The target is the DUF1176 domain-containing protein from Rhizobium fredii.

Target sequence: MEPIVARLSARQTLWGICNWAAAYNIGYSFFIVAEGQVTPVVFEDHGSSNGRFQNGVSVLTELVNPSISRDGLTLSATNAGRGAGDCGEKGEWVWDGERFQLLRYGRLDTCRGIVASEWPVIYRANRE

Starting nanobody, numbered sequentially along the chain: EVQLVESGGGLVQPGGSLRLSCTASGMISSKNRMGWYRQAPGNQRELAATILSFGILLYADSVKGRFTISRDKNTVYLQMNSLKPEDTAVYYCHLGQYSSSGGRLDYWGQGTQVTVSS

Folding the sequences together gives this model.
């Protein structure tokens, strides 16, 4: 799978590397390369209190089916619950100069033909 | 299903060392992550250390240089040196993987208490 590459700043480049691929979900790990240093990137997790975790998990270390915005500063991810892509979880993270902050998190557990853009958003950041 | 069995916690004086271990069994994908999270009273559970499926190590800033995570197949270890009272917490083994039908799957051990106290 193709890497994701984006400039975060004059001195920082984001690399997304395919870690695994399944039939309809592809997992990526992300790294920032700056001044000869490679640092893994983590993402705020908001889904942990809703059933699969006991007490919130503070970070995700991979994104599923990620895409990046035209300006290179917003990552989106959609983890499909099945091949039709009509259930699962989604998230958006924006680079704030130091880390990727969670903007939105949504999920739909019941697979009824609803596209990811219409899944309920259960968390929205107050961004100014 | 995945089961996680932890061991190695206890009471230790500041500056001491402990080694945690956790063995996973069951339906484990070849592309999984194992690691350790911790939860002090009144706090949310936070990452301490994890090994990504590439074998890349990730540590919380608060433990870098003092904790070492390692893994042998489905057993993950956390060597904790130079322990401080701030390291007092319940430590949870974690395994994360994905399934074709269920999205994210996260599994947790029952937790082991680490207490750093004089």
């Amino acid at each position: 799978m193709e890497p994701i590459v984006a400039r975060l700043s004059a001195r920082q480049t984001l690399w997304g590397i395919c870690n695994w691929a399944a039939a309809y979900n592809i997992g990526y790990s992300f790294f920032i390369v700056a001044e000869g240093q490679v640092t893994p990137v983590v993402f705020e997790d908001h889904g942990s209190s809703n059933g699969r975790f006991q007490n919130g998990v503070s970070v995700l270390t991979e994104l599923v089916n990620p895409s990046i915005s035209r300006d290179g500063l917003t990552l989106s991810a959609t983890n499909a619950g099945r091949g039709a892509g009509d259930c699962g979880e989604k998230g958006e993270w924006v680079w704030d100069g130091e880390r990727f902050q969670l903007l939105r998190y949504g999920r739909l557990d019941t697979c009824r033909g609803i596209v990811a853009s219409e899944w309920p958003v259960i968390y929205r950041a107050n961004r100014e | 299903e995945v089961q996680l069995v932890e061991s190695g916690g206890g009471l230790v004086q500041p500056g001491g060392s402990l080694r945690l271990s956790c063995t996973a069994s069951g339906m484990i994908s070849s592309k999984n992550r194992m690691g350790w999270y911790r939860q002090a009273p009144g706090n949310q559970r936070e990452l301490a250390a994890t090994i990504l499926s590439f074998g890349i190590l990730l540590y919380a800033d608060s433990v870098k240089g003092r904790f070492t995570i390692s893994r042998d197949k489905n057993t993950v270890y956390l060597q904790m040196n130079s322990l401080k009272p701030e390291d007092t917490a319940v430590y949870y083994c974690h395994l994360g993987q994905y399934s074709s039908s269920g999205g994210r799957l996260d599994y947790w051990g029952q937790g082991t208490q680490v207490t750093v106290s004089s």

All structures and binding outcomes here come from computed predictions, and none has been measured.

What happens when the starting nanobody takes G96S, L105Y and D106N, all in CDR3?

Prediction: Computed binding goes up sharply, and this variant becomes the running best. None of the original residues had a steady contact. Now Tyr105 packs against the target's Ser49 and Asn50, and the backbone of Asn106 hydrogen-bonds to Asn50, while Ser96 stays uninvolved. The broad ring may suit this polar loop better than leucine, and losing a negative charge may help near the target's Asp45, but the contributions cannot be separated.

Elsewhere, the binder's Tyr37 gains a hydrogen bond to the target's Val59 backbone, its Ser53 switches from the target's Asn19 to Ser29, and its Gln39 and Leu47 lose their packing.

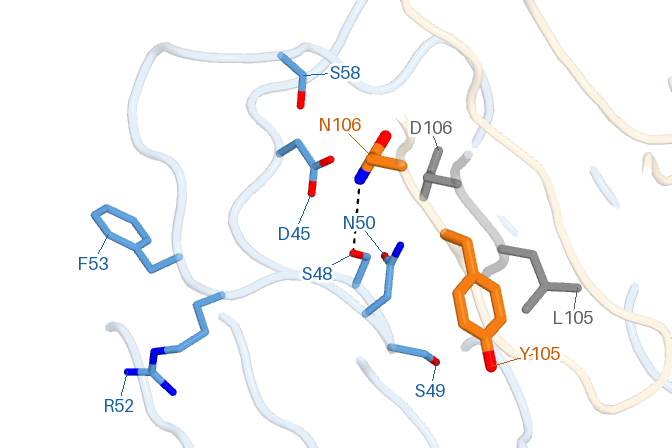
D106N and L105Y, with old side chains in gray, new ones in orange and target residues, including Asp45, Ser49 and Asn50, in blue. In every panel, a dashed line is a polar contact in that particular model; the text counts only contacts that most of the models share.

How does the running best respond to K31N in CDR1 with S101D and Y105D in CDR3?

Prediction: The calculation strongly disfavors this variant, and no reliable binding arrangement emerges. Lys31 had rested on the target's Trp20 and Tyr105 on its Ser49 and Asn50, while Ser101 only grazed the surface. Shorter side chains probably give up that packing, and the aspartates bring negative charge toward an already acidic region.

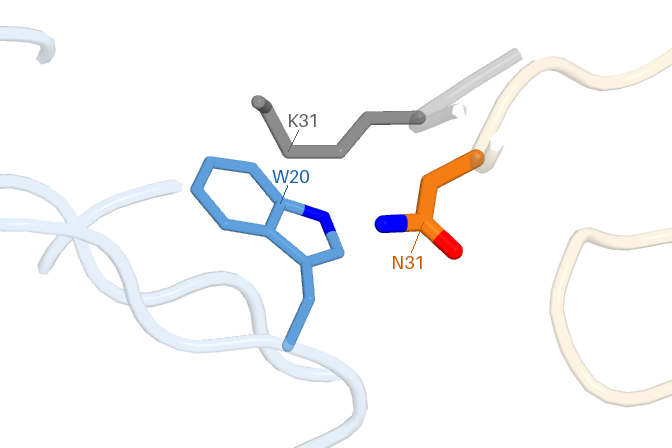
K31N beside the target's Trp20, with the variant overlaid on the earlier pose.

What do Y98I and G102K do to CDR3?

Prediction: Computed binding falls steeply, leaving no trustworthy model of the complex. Tyr98 had packed against the target's Trp20, Val64 and Asn79, and the Gly102 backbone had hydrogen-bonded to Asn79. Isoleucine lacks the flat ring, and lysine may crowd a spot that glycine fits easily. Either could be responsible.

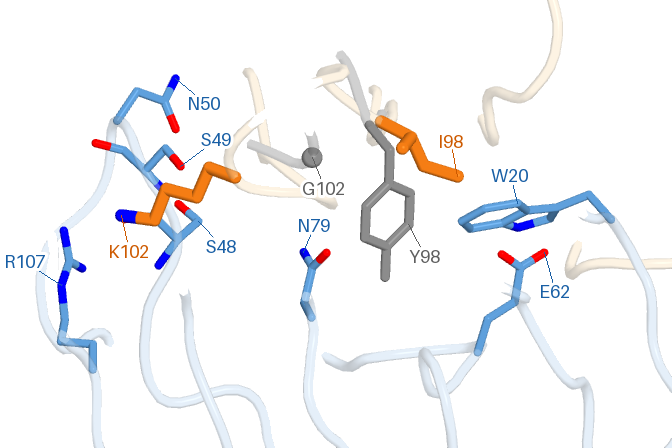
Y98I and G102K overlaid on the earlier pose, near the target's Trp20, Glu62 and Asn79.

Suppose F54V in CDR2 is paired with Y98H in CDR3. What follows?

Prediction: The pair is predicted to impair binding severely. Phe54 had covered the target's Ile17, Asn19 and Phe31, whereas valine only brushes Asn19. His98 keeps Trp20 and Val64 but loses Asn79. The binder's Ser53 trades the target's Ser29 for Asn19 and Glu62. The smaller side chains plausibly leave too much of the target's strand surface uncovered.

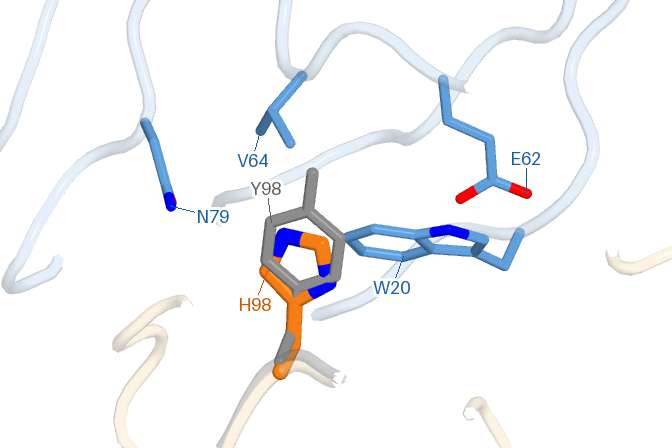
Y98H with the target's Trp20, Glu62, Val64 and Asn79.

How do L58P in CDR2 and G102D in CDR3 fare?

Prediction: Computed binding drops heavily, and the nanobody cannot be placed with confidence. Leu58 had only light contact with the target's Pro40 and Val42, so proline may act mainly by distorting the binder's backbone. Aspartate at 102 could also disturb the loop shape that let glycine bond to the target's Asn79.

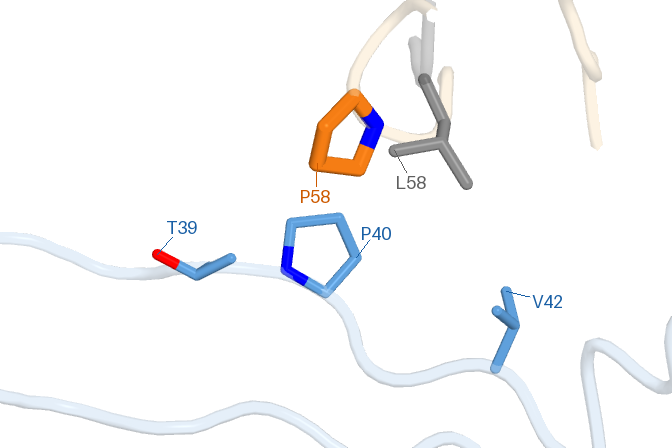
L58P overlaid on the earlier pose, beside the target's Thr39, Pro40 and Val42.

What is the effect of K31F in CDR1 with L52V in CDR2?

Prediction: This combination is heavily disfavored and yields no dependable complex. Lys31 had lain against the target's Trp20, and Leu52 against its Pro40 and Thr61. A rigid ring may not fit where flexible lysine did, and valine may be too short to reach leucine's partners.

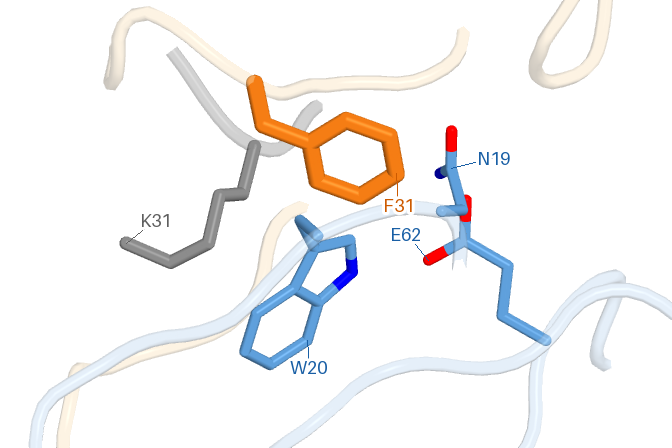
K31F overlaid on the earlier pose, with the target's Asn19, Trp20 and Glu62.

What if R33N in CDR1 accompanies N106R in CDR3?

Prediction: Computed binding goes down by a large margin. Arg33's salt bridge to the target's Glu62 gives way to a hydrogen bond from Asn33 to Thr61. Arg106 loses the backbone bond to the target's Asn50, but forms salt bridges with Asp45 and Glu89 and hydrogen bonds with Gly47 and Ser49.

Meanwhile CDR2 loosens, as Leu52, Ser53 and Ile56 lose the target's Pro40, Ser29 and Phe31, respectively. The new salt bridges apparently cannot offset these losses, perhaps because the binder's Arg104 already paired with the same acids.

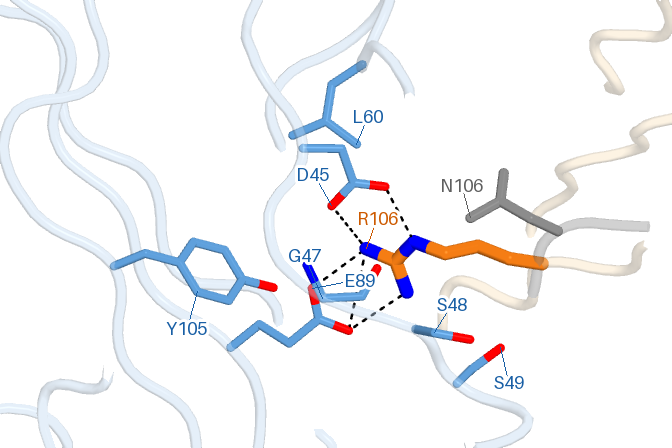
N106R among target residues including Asp45, Gly47, Ser49 and Glu89.

Where does a mutation in each CDR, namely R33Y, F54Y and S100N, lead?

Prediction: The calculation disfavors the variant. Tyr33 packs on and hydrogen-bonds to the target's Glu62, but cannot form a salt bridge. Tyr54 gains a hydrogen bond to the target's Asn19 and keeps Phe31, yet loses Ile17. Asn100, like serine, only skims the target's Tyr24. The added hydrogen bonds seem a poor exchange for charge pairing and nonpolar contact.

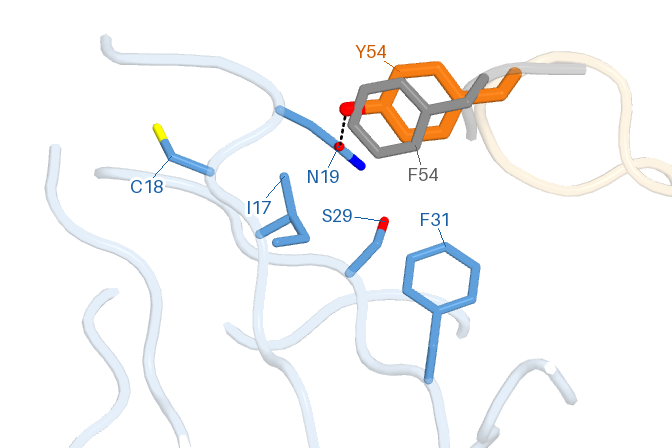
F54Y with the target's Ile17, Asn19, Ser29 and Phe31.

How does R33T in CDR1 combine with Y98H in CDR3?

Prediction: These mutations are predicted to impair binding. Thr33 loses the salt bridge to the target's Glu62 and scarcely reaches Thr61. His98 holds on to the target's Trp20 but not Val64 or Asn79. The binder's Ser53 gains hydrogen bonds to Asn19 and Glu62, which appear insufficient to make up the difference.

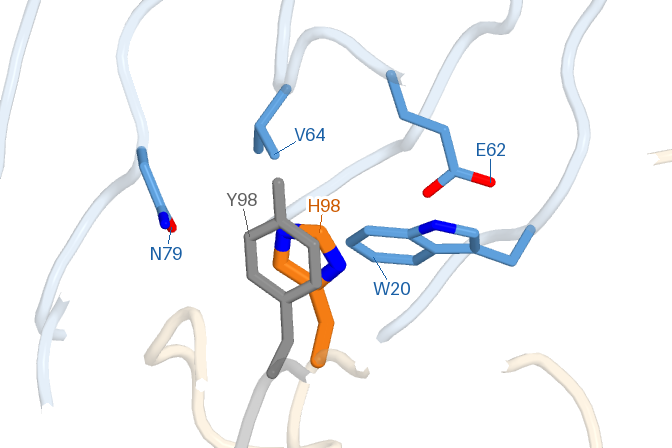
Y98H near the target's Trp20, Glu62, Val64 and Asn79.

What comes of putting R33Y in CDR1 together with L58P in CDR2?

Prediction: Computed binding declines sharply, with no credible docked structure. The variant gives up Arg33's pairing with the target's Glu62 and Leu58's light touch on Pro40 and Val42. An earlier R33Y variant still docked, whereas neither L58P variant does, which casts suspicion on proline without isolating it.

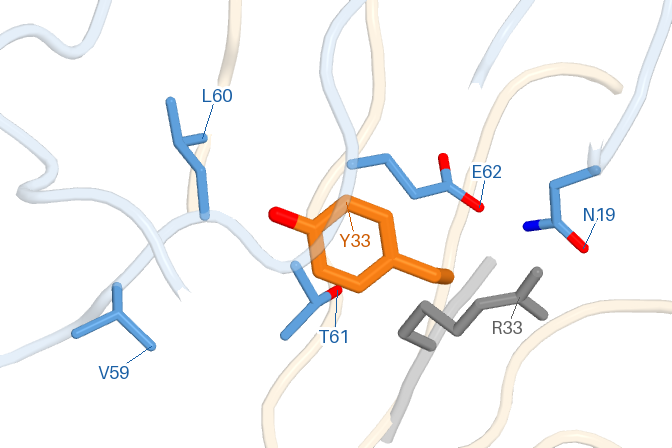
R33Y with target residues including Asn19, Thr61 and Glu62.

What do T50V and L52I, both in CDR2, bring?

Prediction: Computed binding goes up, and both mutations are carried into the new running best. Thr50 had no steady contact, while Val50 lightly touches the target's Thr61. Ile52 keeps leucine's packing on the target's Pro40 and Thr61 and adds Phe31. The binder's Leu58 also settles onto Pro40, and its Arg33 gains a hydrogen bond to Asn19. Together, the branched nonpolar side chains probably fit this largely hydrophobic patch more snugly.

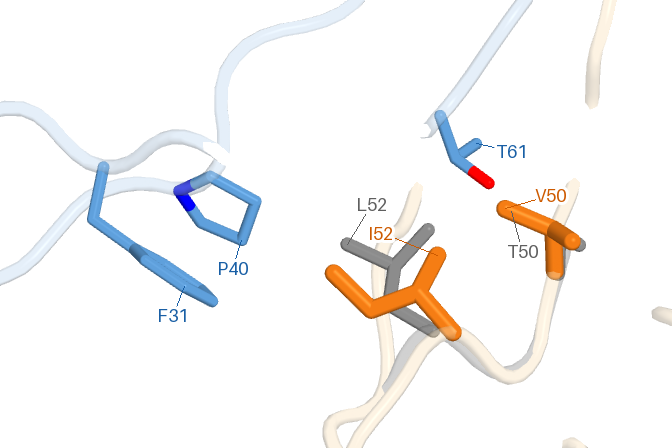
L52I and T50V with the target's Phe31, Pro40 and Thr61.

How does this running best take N32D in CDR1 and S100D in CDR3?

Prediction: The calculation weighs heavily against the pair and finds no convincing placement. Asn32 had no steady partner and Ser100 only grazed the target's Tyr24, so lost contacts do not explain the result. Added negative charge or altered loop shapes might.

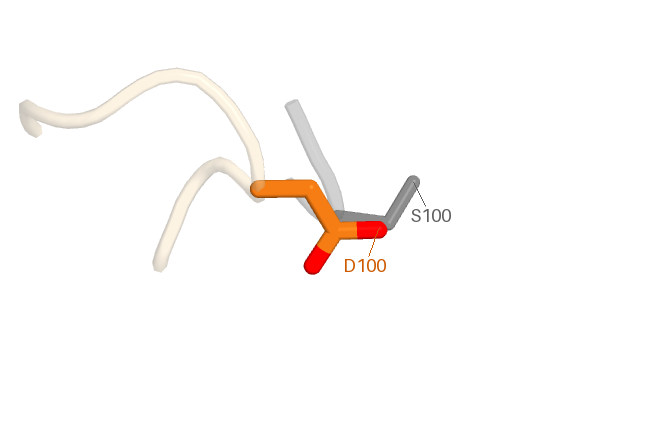
S100D overlaid on the earlier pose, with no target residue near enough to draw.

What results from S100A, G103Q and Y107R in CDR3?

Prediction: Computed binding goes down. Position 100 shifts its faint contact from the target's Tyr24 to Ala22. Gly103 had brushed the target's Ser49, whereas Gln103 packs on Gly81 and hydrogen-bonds to its backbone. Arg107 just reaches the target's Asn50, where tyrosine had no steady contact. These contacts do not account for the decline, though losing glycine's flexibility could.

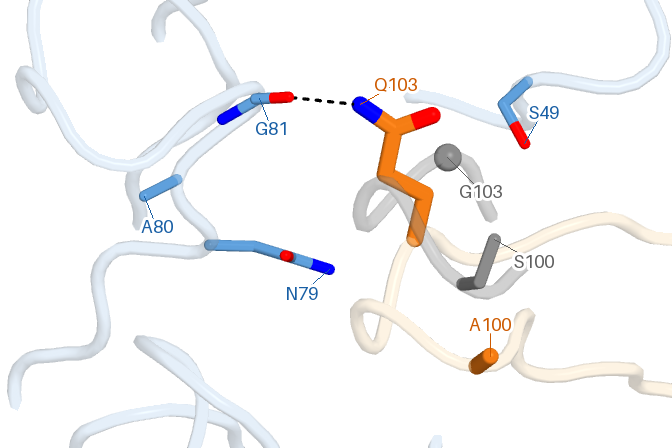
G103Q and S100A with the target's Ser49, Asn79, Ala80 and Gly81.

What happens to CDR3 with S101D, R104Y and Y105P?

Prediction: The set is predicted to impair binding greatly, and no reliable complex forms in the model. Arg104 had made salt bridges with the target's Asp45 and Glu89, hydrogen bonds with Gly47 and Ser49, and packing contact with Leu60. Tyrosine cannot supply that charge. Proline also removes the ring that lay on the target's Asn50 and restricts the backbone, while Asp101 puts an acid at a lightly contacting position.

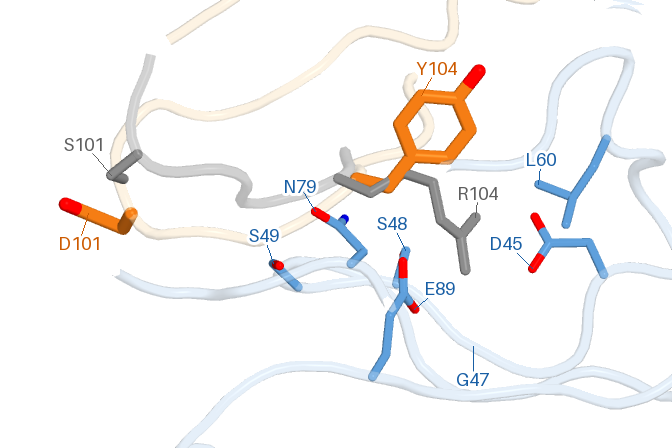
R104Y and S101D overlaid on the earlier pose, near the target's Asp45, Ser49, Leu60 and Glu89.

How do R33K in CDR1, S53K in CDR2 and N106D in CDR3 play out?

Prediction: Computed binding falls a long way. Despite its charge, Lys33 loses arginine's bonds to the target's Glu62 and Asn19 and merely packs on Thr61. Lys53 still touches Asn19 but loses the hydrogen bond to Ser29, and neighboring Phe54 comes away from the target's Ile17, Asn19 and Phe31. Asn106 had only faint contacts. Asp106 packs on the target's Ser48 and bonds through its backbone to Asn50, but sits near Asp45, where repulsion is likely.

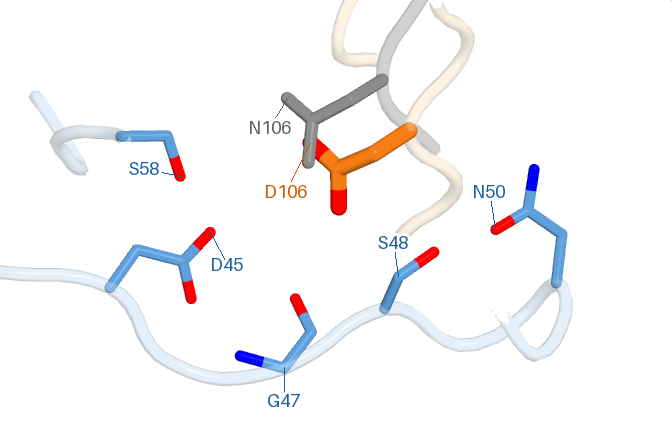
N106D with the target's Asp45, Ser48, Asn50 and Ser58.

The best design overall carries T50V, L52I, G96S, L105Y and D106N. Its modelled interface is confident, and its computed binding is far above that of the start.

Final sequence: EVQLVESGGGLVQPGGSLRLSCTASGMISSKNRMGWYRQAPGNQRELAAVIISFGILLYADSVKGRFTISRDKNTVYLQMNSLKPEDTAVYYCHLSQYSSSGGRYNYWGQGTQVTVSS

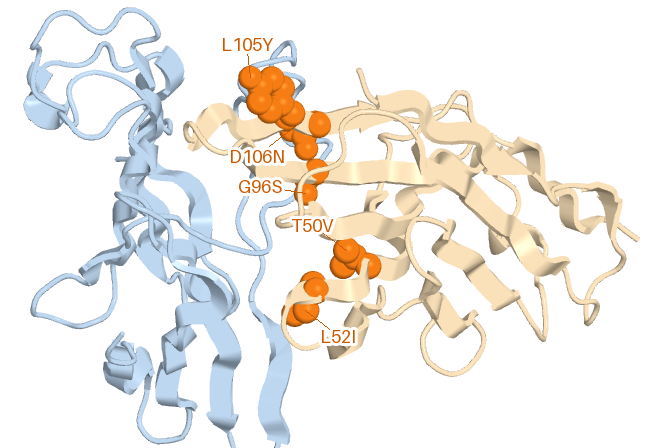
The final complex, with the target in pale blue, the binder in pale orange and side chains that differ from the start as orange spheres.

The predictions favor a binder with arginine at 33, facing the target's Glu62 and Asn19, and at 104, facing Asp45 and Glu89. In CDR2 they favor nonpolar Val50, Ile52, Phe54, Ile56 and Leu58 across the target's Ile17, Phe31, Pro40 and Thr61, with small Ser53 bonding to Ser29. Lys31 and aromatic Tyr98 cover the target's Trp20, the binder's Tyr105 rests on Asn50, and its framework Tyr37 and Trp108 meet the target's loop from Val57 to Val59.

They favor keeping glycine at the binder's 102 and 103 and neutral asparagine at 106. They disfavor added aspartates in CDR3, proline at 58 or 105, smaller side chains at 54 or 98, and every replacement tried for Arg33. Because mutations always came in groups, each of these preferences is an inference from combined changes.